# Minibinder design against a Marasmiineae carbonic anhydrase

The target is a carbonic anhydrase from Marasmiineae.

Target sequence: MSAHQDFTKHNETYAKERHRPNLPTPPSKKLLIVTCMDSRIDNFESLGLQLGEAHIIRNAGGCAKDALRSIVISQRLLGTREIALFHHTGCGLLTFTTPQLREKIKAELPPDDPNATKALNEIEFMEFNDLEESVRDDVKFLREHPLILKETSITGWLFRVEDGKVHAL

Starting binder: SRRPANPTPAETEEGIQHNLRYIANTFVYFYRANGGKDFEKAFEQLRQFLPIAFLIFSEEEIRAAARARLREL

The predicted pose of the binder on its target:
Amino acid sequence: MSAHQDFTKHNETYAKERHRPNLPTPPSKKLLIVTCMDSRIDNFESLGLQLGEAHIIRNAGGCAKDALRSIVISQRLLGTREIALFHHTGCGLLTFTTPQLREKIKAELPPDDPNATKALNEIEFMEFNDLEESVRDDVKFLREHPLILKETSITGWLFRVEDGKVHAL
Amino acid sequence: SRRPANPTPAETEEGIQHNLRYIANTFVYFYRANGGKDFEKAFEQLRQFLPIAFLIFSEEEIRAAARARLREL
């Protein structure tokens, strides 16, 4: 069955019992998390964050470049000044190279589909080979980016999927 | 670090071997957590933990990398 078919029933309970309707729009900790979309990661519970306290940006790999548009909006319009950037153990971006992934996807496409091939070749998958260095590279990218506010506190982190622990770099 | 967007064949091979080493080290993590025994249990733990590796590499390649890494210990 489609997962969305249960949304309304569960939402009725949430809206009645747990929603907090009067939270201010700016995140109260002025904090922005950039992290992976991996479904094994719970940003609120694992980091002791409550609703309304932080922006959470998620993408494949927790990649800063893919988050840049959202980071700029978060800082310039909603006042965030602290960024915690997370990559994690067991990330799929540690397992493939772009040629491998392009080959795999191309084998699944209809033969002789130049529009699909062009679309595939335009994707930058941003895989990385060293977990700790990938975090350091993304932190450096943000620190050196001309649109990121100079006063921003930027820290890099590892989330260990094996045991749920975080490690500051 | 971030790999080049358009790697040479040599850079691609280096990335492949690097990733197989990471996968094998992850296998060793589970193997040691089990008391340094039961290859198949650790291998299944690896499959559950890092399933994308099994979509990219064949099971045979991953088993070979895991065995090679154990011989180095």

All structures and binding outcomes here are predictions from modelled target–binder complexes, not measurements.

## Trial 1: F49D

The binder's F49, in helix 2, lay against target T89, G90, V161 and E162, with its backbone hydrogen-bonded to target R40. F49D yielded a binder predicted to grip the target less firmly than the starting design, and was dropped.

D49 kept the backbone bond and added a salt bridge to R40, but left T89, G90 and V161 and placed its negative charge near E162. The salt bridge probably could not repay the lost packing and the repulsion.

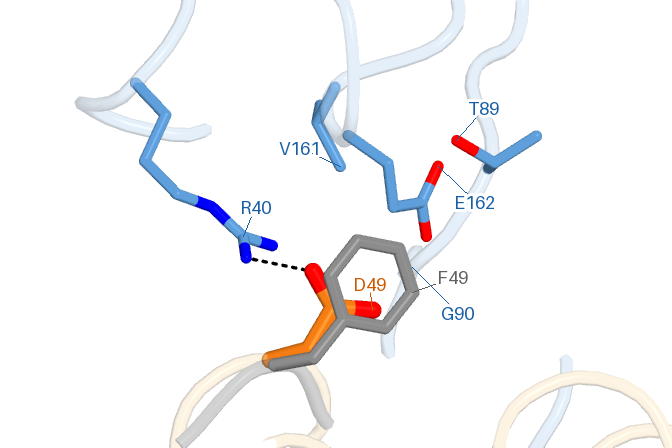
F49D beside target R40, T89, G90, V161 and E162, with the old side chain gray, the new one orange and target residues blue. These views use one predicted model apiece and draw its polar contacts as dashes; some don't hold up in repeat predictions, and the text doesn't count them.

## Trial 2: R2E

R2, in the binder's N-terminal loop, only grazed target M126, E127 and D137. Predicted binding for R2E was on a par with the starting design, which was retained.

E2 found no lasting contact, and the binder's R3 and N19 lost hydrogen bonds to the target backbone. Reversing the charge may have mattered little because arginine was barely engaged in this model.

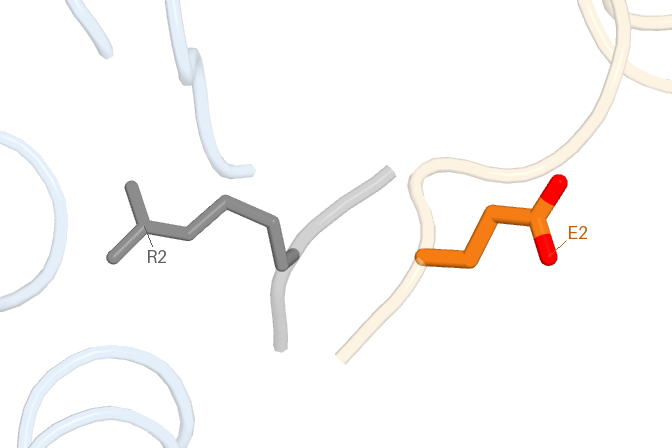
R2E, with the old binder laid onto the new pose and no target residue near enough to draw.

## Trial 3: Y22W and I56E

The binder's Y22, in helix 1, hydrogen-bonded to the backbone of target G90 and rested on L94. Its I56, in helix 3, contacted target F96 and Q100. Together, Y22W and I56E were predicted to weaken binding greatly, and neither was kept.

The variant could not be placed reliably on the target. Tryptophan is bulkier and lacks tyrosine's hydroxyl, while glutamate would put a charge against the F96 ring. Either could have been responsible.

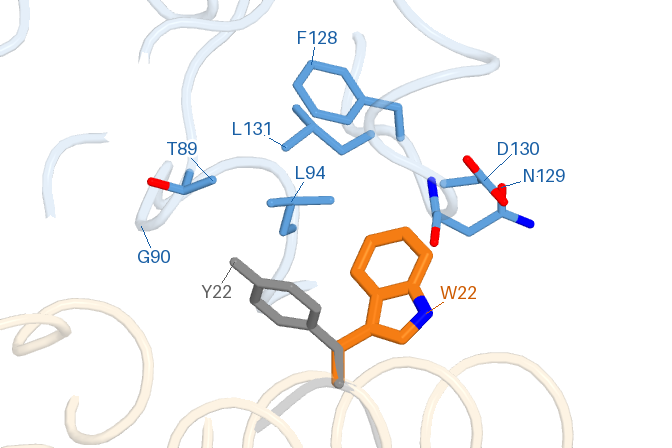
Y22W, with the variant laid onto the earlier pose, near target G90, L94, F128 and N129.

## Trial 4: N19F and F49Q

The binder's N19, in helix 1, touched target T95 and hydrogen-bonded to the backbone of T95 and F96. F49 covered the target patch around T89 and V161. N19F with F49Q likely made a far looser binder than the starting design, and the pair was discarded.

The modelled docking was too uncertain to assign contacts. Phenylalanine cannot supply asparagine's side-chain hydrogen bonds, and glutamine offers less nonpolar surface at position 49, but their effects could not be separated.

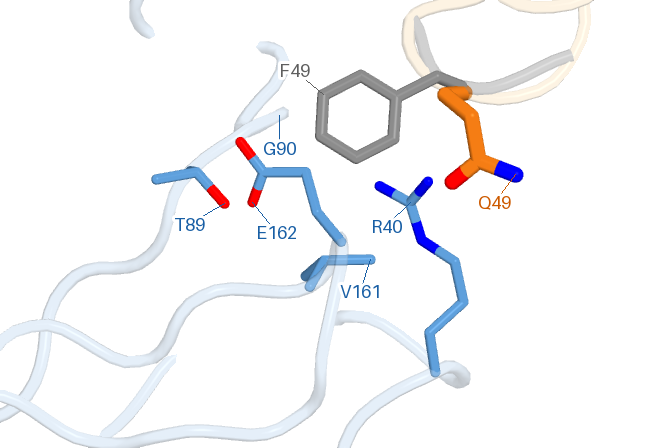
F49Q, with the variant laid onto the earlier pose, near target R40, T89, G90, V161 and E162.

## Trial 5: Y29E

The binder's Y29, in helix 1, leaned on target E162. With Y29E in place, the binder was predicted to bind better, and it became the best design so far.

E29 sat near the like charge of E162, and the binder's Y22 lost its hydrogen bond to target G90. Both would ordinarily be unfavorable, so the contacts did not explain the gain.

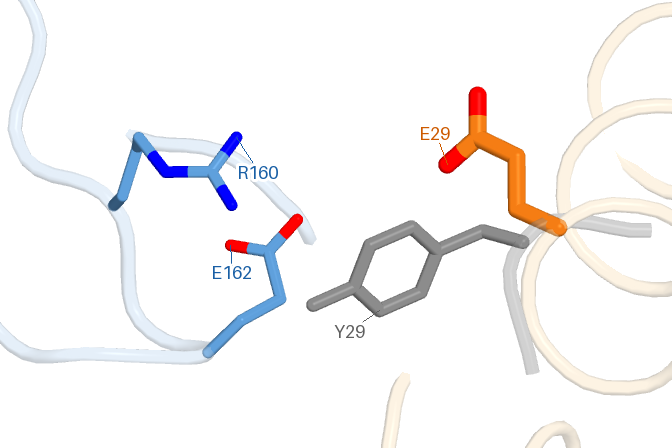
Y29E near target R160 and E162.

## Trial 6: S1N

The binder's first residue, S1, now hydrogen-bonded to target N129, S134 and D137 and touched D130 and E133. In the prediction, S1N looked neither better nor worse than the best design so far, so serine stayed.

N1 lost the bonds to S134 and D137, but bonded to the backbone of N129 and D130 and remained against E133. One set of polar contacts apparently replaced another.

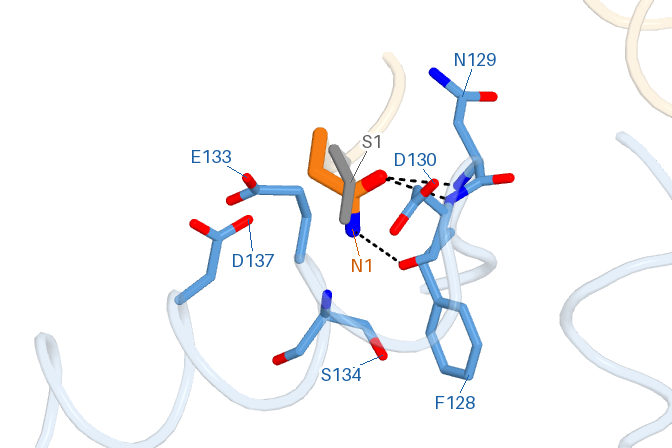
S1N among target N129, D130, E133, S134 and D137.

## Trial 7: H18F and F49M

The binder's H18, in helix 1, rested on target N129, while F49 still contacted R40, T89, G90, V161 and E162. H18F with F49M yielded a binder expected to hold the target about as firmly as the best design so far, and was not adopted.

Both new residues kept their predecessors' partners. The binder's R3 gained a salt bridge to target E127, while its N19 lost the bond to the T95 backbone. Methionine preserved packing that aspartate had lost, suggesting that position 49 needs nonpolar bulk more than a ring.

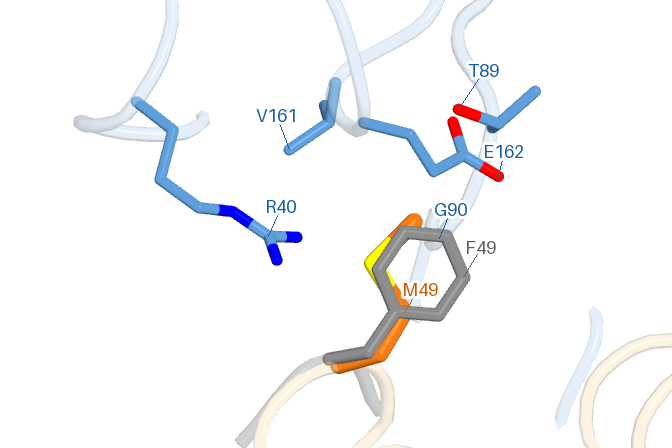
F49M beside target R40, T89, G90, V161 and E162.

## Trial 8: R2K and A53L

In the best design so far, the binder's R2 hydrogen-bonded to the backbone of target M126 and formed a salt bridge with D138. Its A53, in helix 3, sat against target T95. The computed result for R2K with A53L was a large loss of binding, and both were dropped.

K2 merely brushed D137, L53 had no stable partner, and the binder's S1 lost contacts with target N129, E133 and S134. Leucine may have been too large beside T95, or lysine may have anchored the loop poorly.

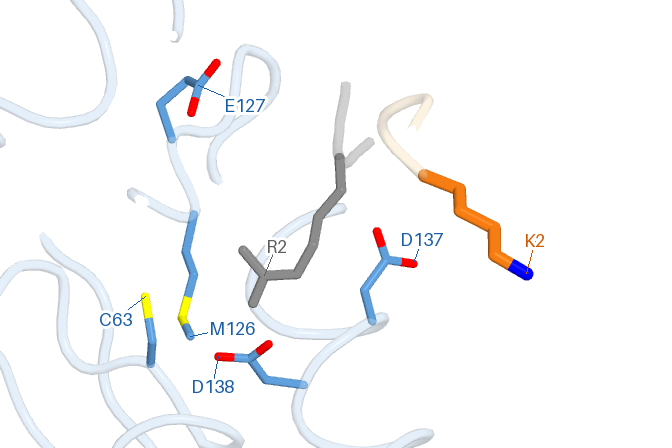
R2K near target M126, E127, D137 and D138.

## Trial 9: R2Y

R2Y alone replaced the binder arginine that bonded to target M126 and D138. The substitution was predicted to strengthen binding, and joined Y29E in the best design so far.

Y2 nestled against C63, M126, F128, D137 and D138, and hydrogen-bonded to D138. The neighboring binder residue, R3, gained a backbone-to-backbone bond with target E127. Tyrosine probably suited this mixed site because its ring could cover nonpolar side chains while its hydroxyl could satisfy the aspartate.

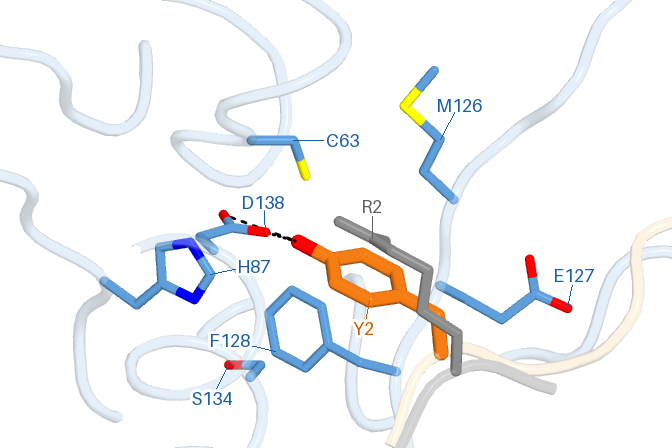
R2Y among target C63, H87, M126, F128 and D138.

## Trial 10: G15L and H18N

In binder helix 1, G15 scarcely reached target T97, while H18 lay on target N129 and hydrogen-bonded to its backbone. G15L with H18N likely produced a much looser binder than the best design so far, and was set aside.

L15 only skimmed T97 and N129, and N18 touched N129 without the hydrogen bond. The binder's S1 also lost bonds to target N129, S134 and D137. Added bulk at position 15 or the loss of the ring at 18 may have disturbed the N-terminal loop.

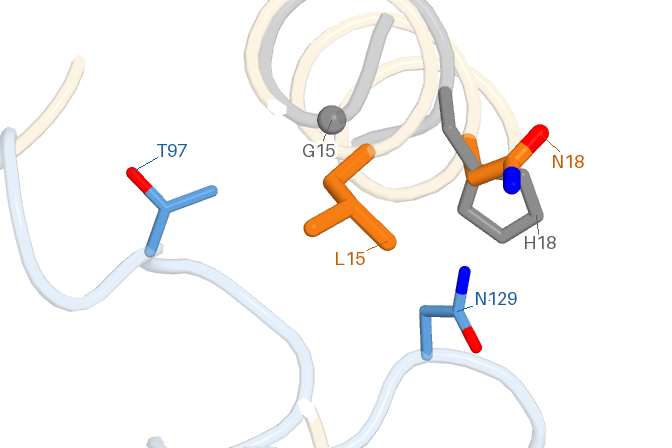
G15L and H18N near target T97 and N129.

## Trial 11: Y2R and H18K

The binder's Y2 occupied the site formed by target C63, M126, F128 and D138, and H18 bonded to the backbone of target N129. With Y2R and H18K in place, the binder was predicted to bind less well, so the best design so far stood.

R2 regained its M126 bond and D138 salt bridge but did not pack against C63 or F128. K18 touched N129 without bonding, and the binder's S1 and R3 lost backbone pairing with the target. The loss agreed with the preference for tyrosine in trial 9, although H18K may have contributed.

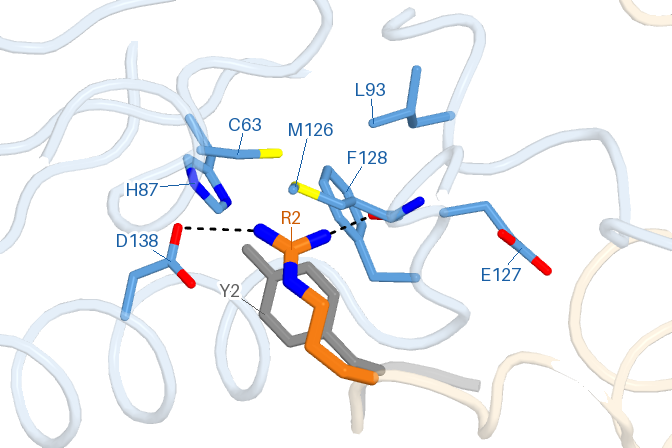
Y2R among target C63, M126, F128 and D138.

## Trial 12: A66I

A66, in binder helix 4, had no persistent contact with the target. A66I looked about equal to the best design so far in predicted binding, and was not carried forward.

I66 also stayed off the interface, which probably explains the result. A new contact between binder F57 and target Q100 brought no evident benefit.

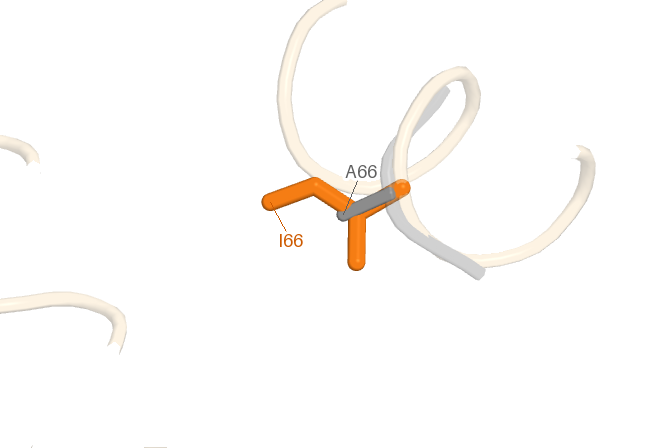
A66I, with no target residue near enough to draw.

## Trial 13: S1H and I52L

The binder's S1 bonded to target N129, S134 and D137, and its I52, in helix 3, sat on target G92. S1H with I52L yielded a binder predicted to grip less firmly than the best design so far, and neither was kept.

H1 retained bonds to N129 and D137 but not S134, and L52 still touched G92. S1N had lost the S134 bond without apparent cost, so the contacts offered no clear explanation.

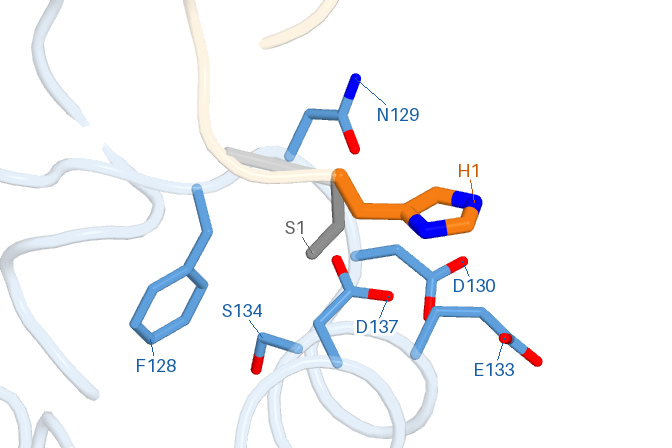
S1H among target N129, D130, E133, S134 and D137.

## Trial 14: I56Y

The binder's I56 lay against target F96 and Q100. For I56Y, modelled binding fell far below that of the best design so far, and isoleucine stayed.

Y56 touched the same residues, but contacts disappeared elsewhere: binder Y2 with target D137, binder I16 with target Q100, and the bond from binder H18 to target N129. The larger ring may have shifted the binder's seating.

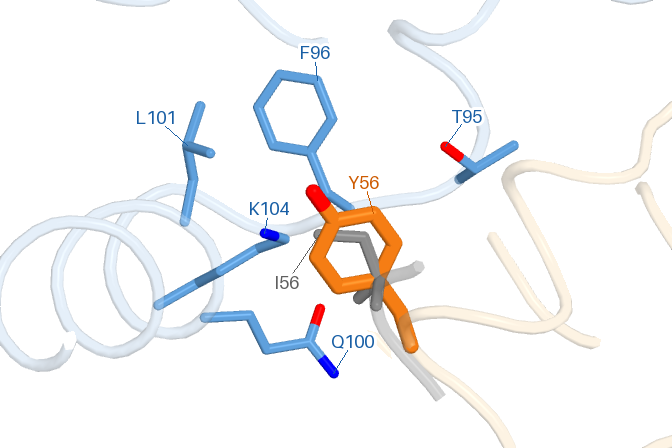
I56Y near target T95, F96, Q100, L101 and K104.

## Trial 15: N19S and L55F

The binder's N19 bonded to the backbone of target T95 and F96, while L55, in helix 3, made only glancing contact with target K104. N19S with L55F was predicted to strengthen binding relative to the best design so far, and both were kept.

S19 stayed against T95 and bonded to the L94 backbone instead. F55 packed against K104 and hydrogen-bonded to it through its own backbone. The binder's R3 gained bonds to the backbone of target F96 and F128, while its N6 and H18 lost bonds to target R102 and N129. Serine may have made room for R3, and the ring may have suited lysine's long side chain, but neither substitution was tested alone.

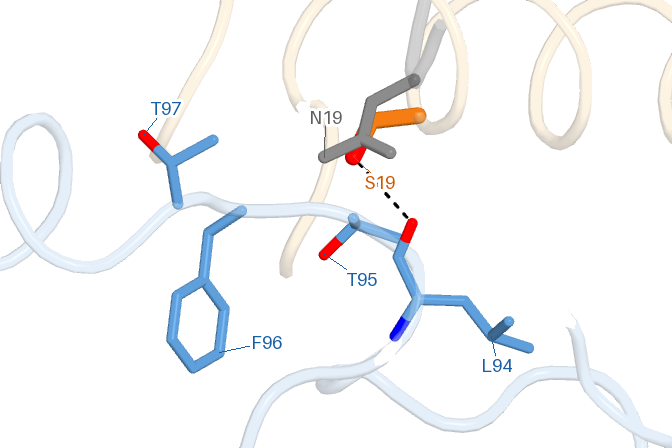
N19S beside target L94, T95, F96 and T97.

## The overall best design

The best design carried R2Y, N19S, Y29E and L55F. It was predicted to bind far better than the starting design, with a confidently modelled interface.

Final binder: SYRPANPTPAETEEGIQHSLRYIANTFVEFYRANGGKDFEKAFEQLRQFLPIAFFIFSEEEIRAAARARLREL

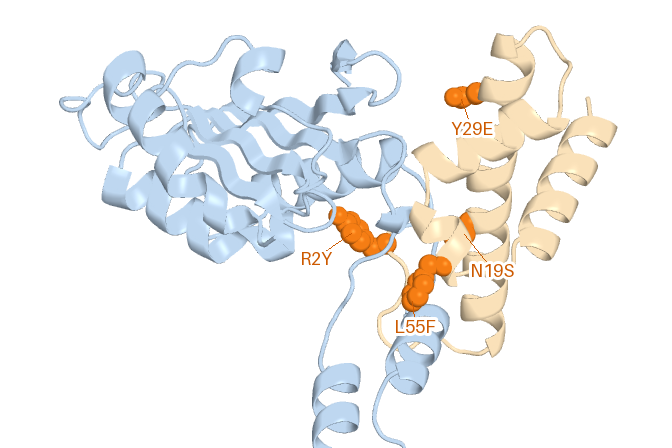
The final complex, with the target pale blue, the binder pale orange and side chains that differ from the start shown as orange spheres.

## What the target wants from a binder

The predictions favor an N-terminal binder loop fastened along target M126 to D138. Tyrosine did best at position 2, combining ring packing with a bond to D138. Serine or asparagine served at position 1, and R3, never varied, bonded to target F96, E127, F128 and N129.

Along target T89 to K104, the models favor polar groups that reach exposed backbone, as binder S19 and Y22 did, together with nonpolar packing from L50, I52, A53 and I56. Position 49 appears to need a large nonpolar side chain, phenylalanine or perhaps methionine. F55 was favored jointly with S19, and E29 for reasons that remained unclear.

The clearest substitutions to avoid are aspartate at binder position 49 and tyrosine at 56. Added bulk at 15, 19, 22 or 53 and a charge at 56 also deserve caution, although each accompanied a large predicted loss only as part of a pair.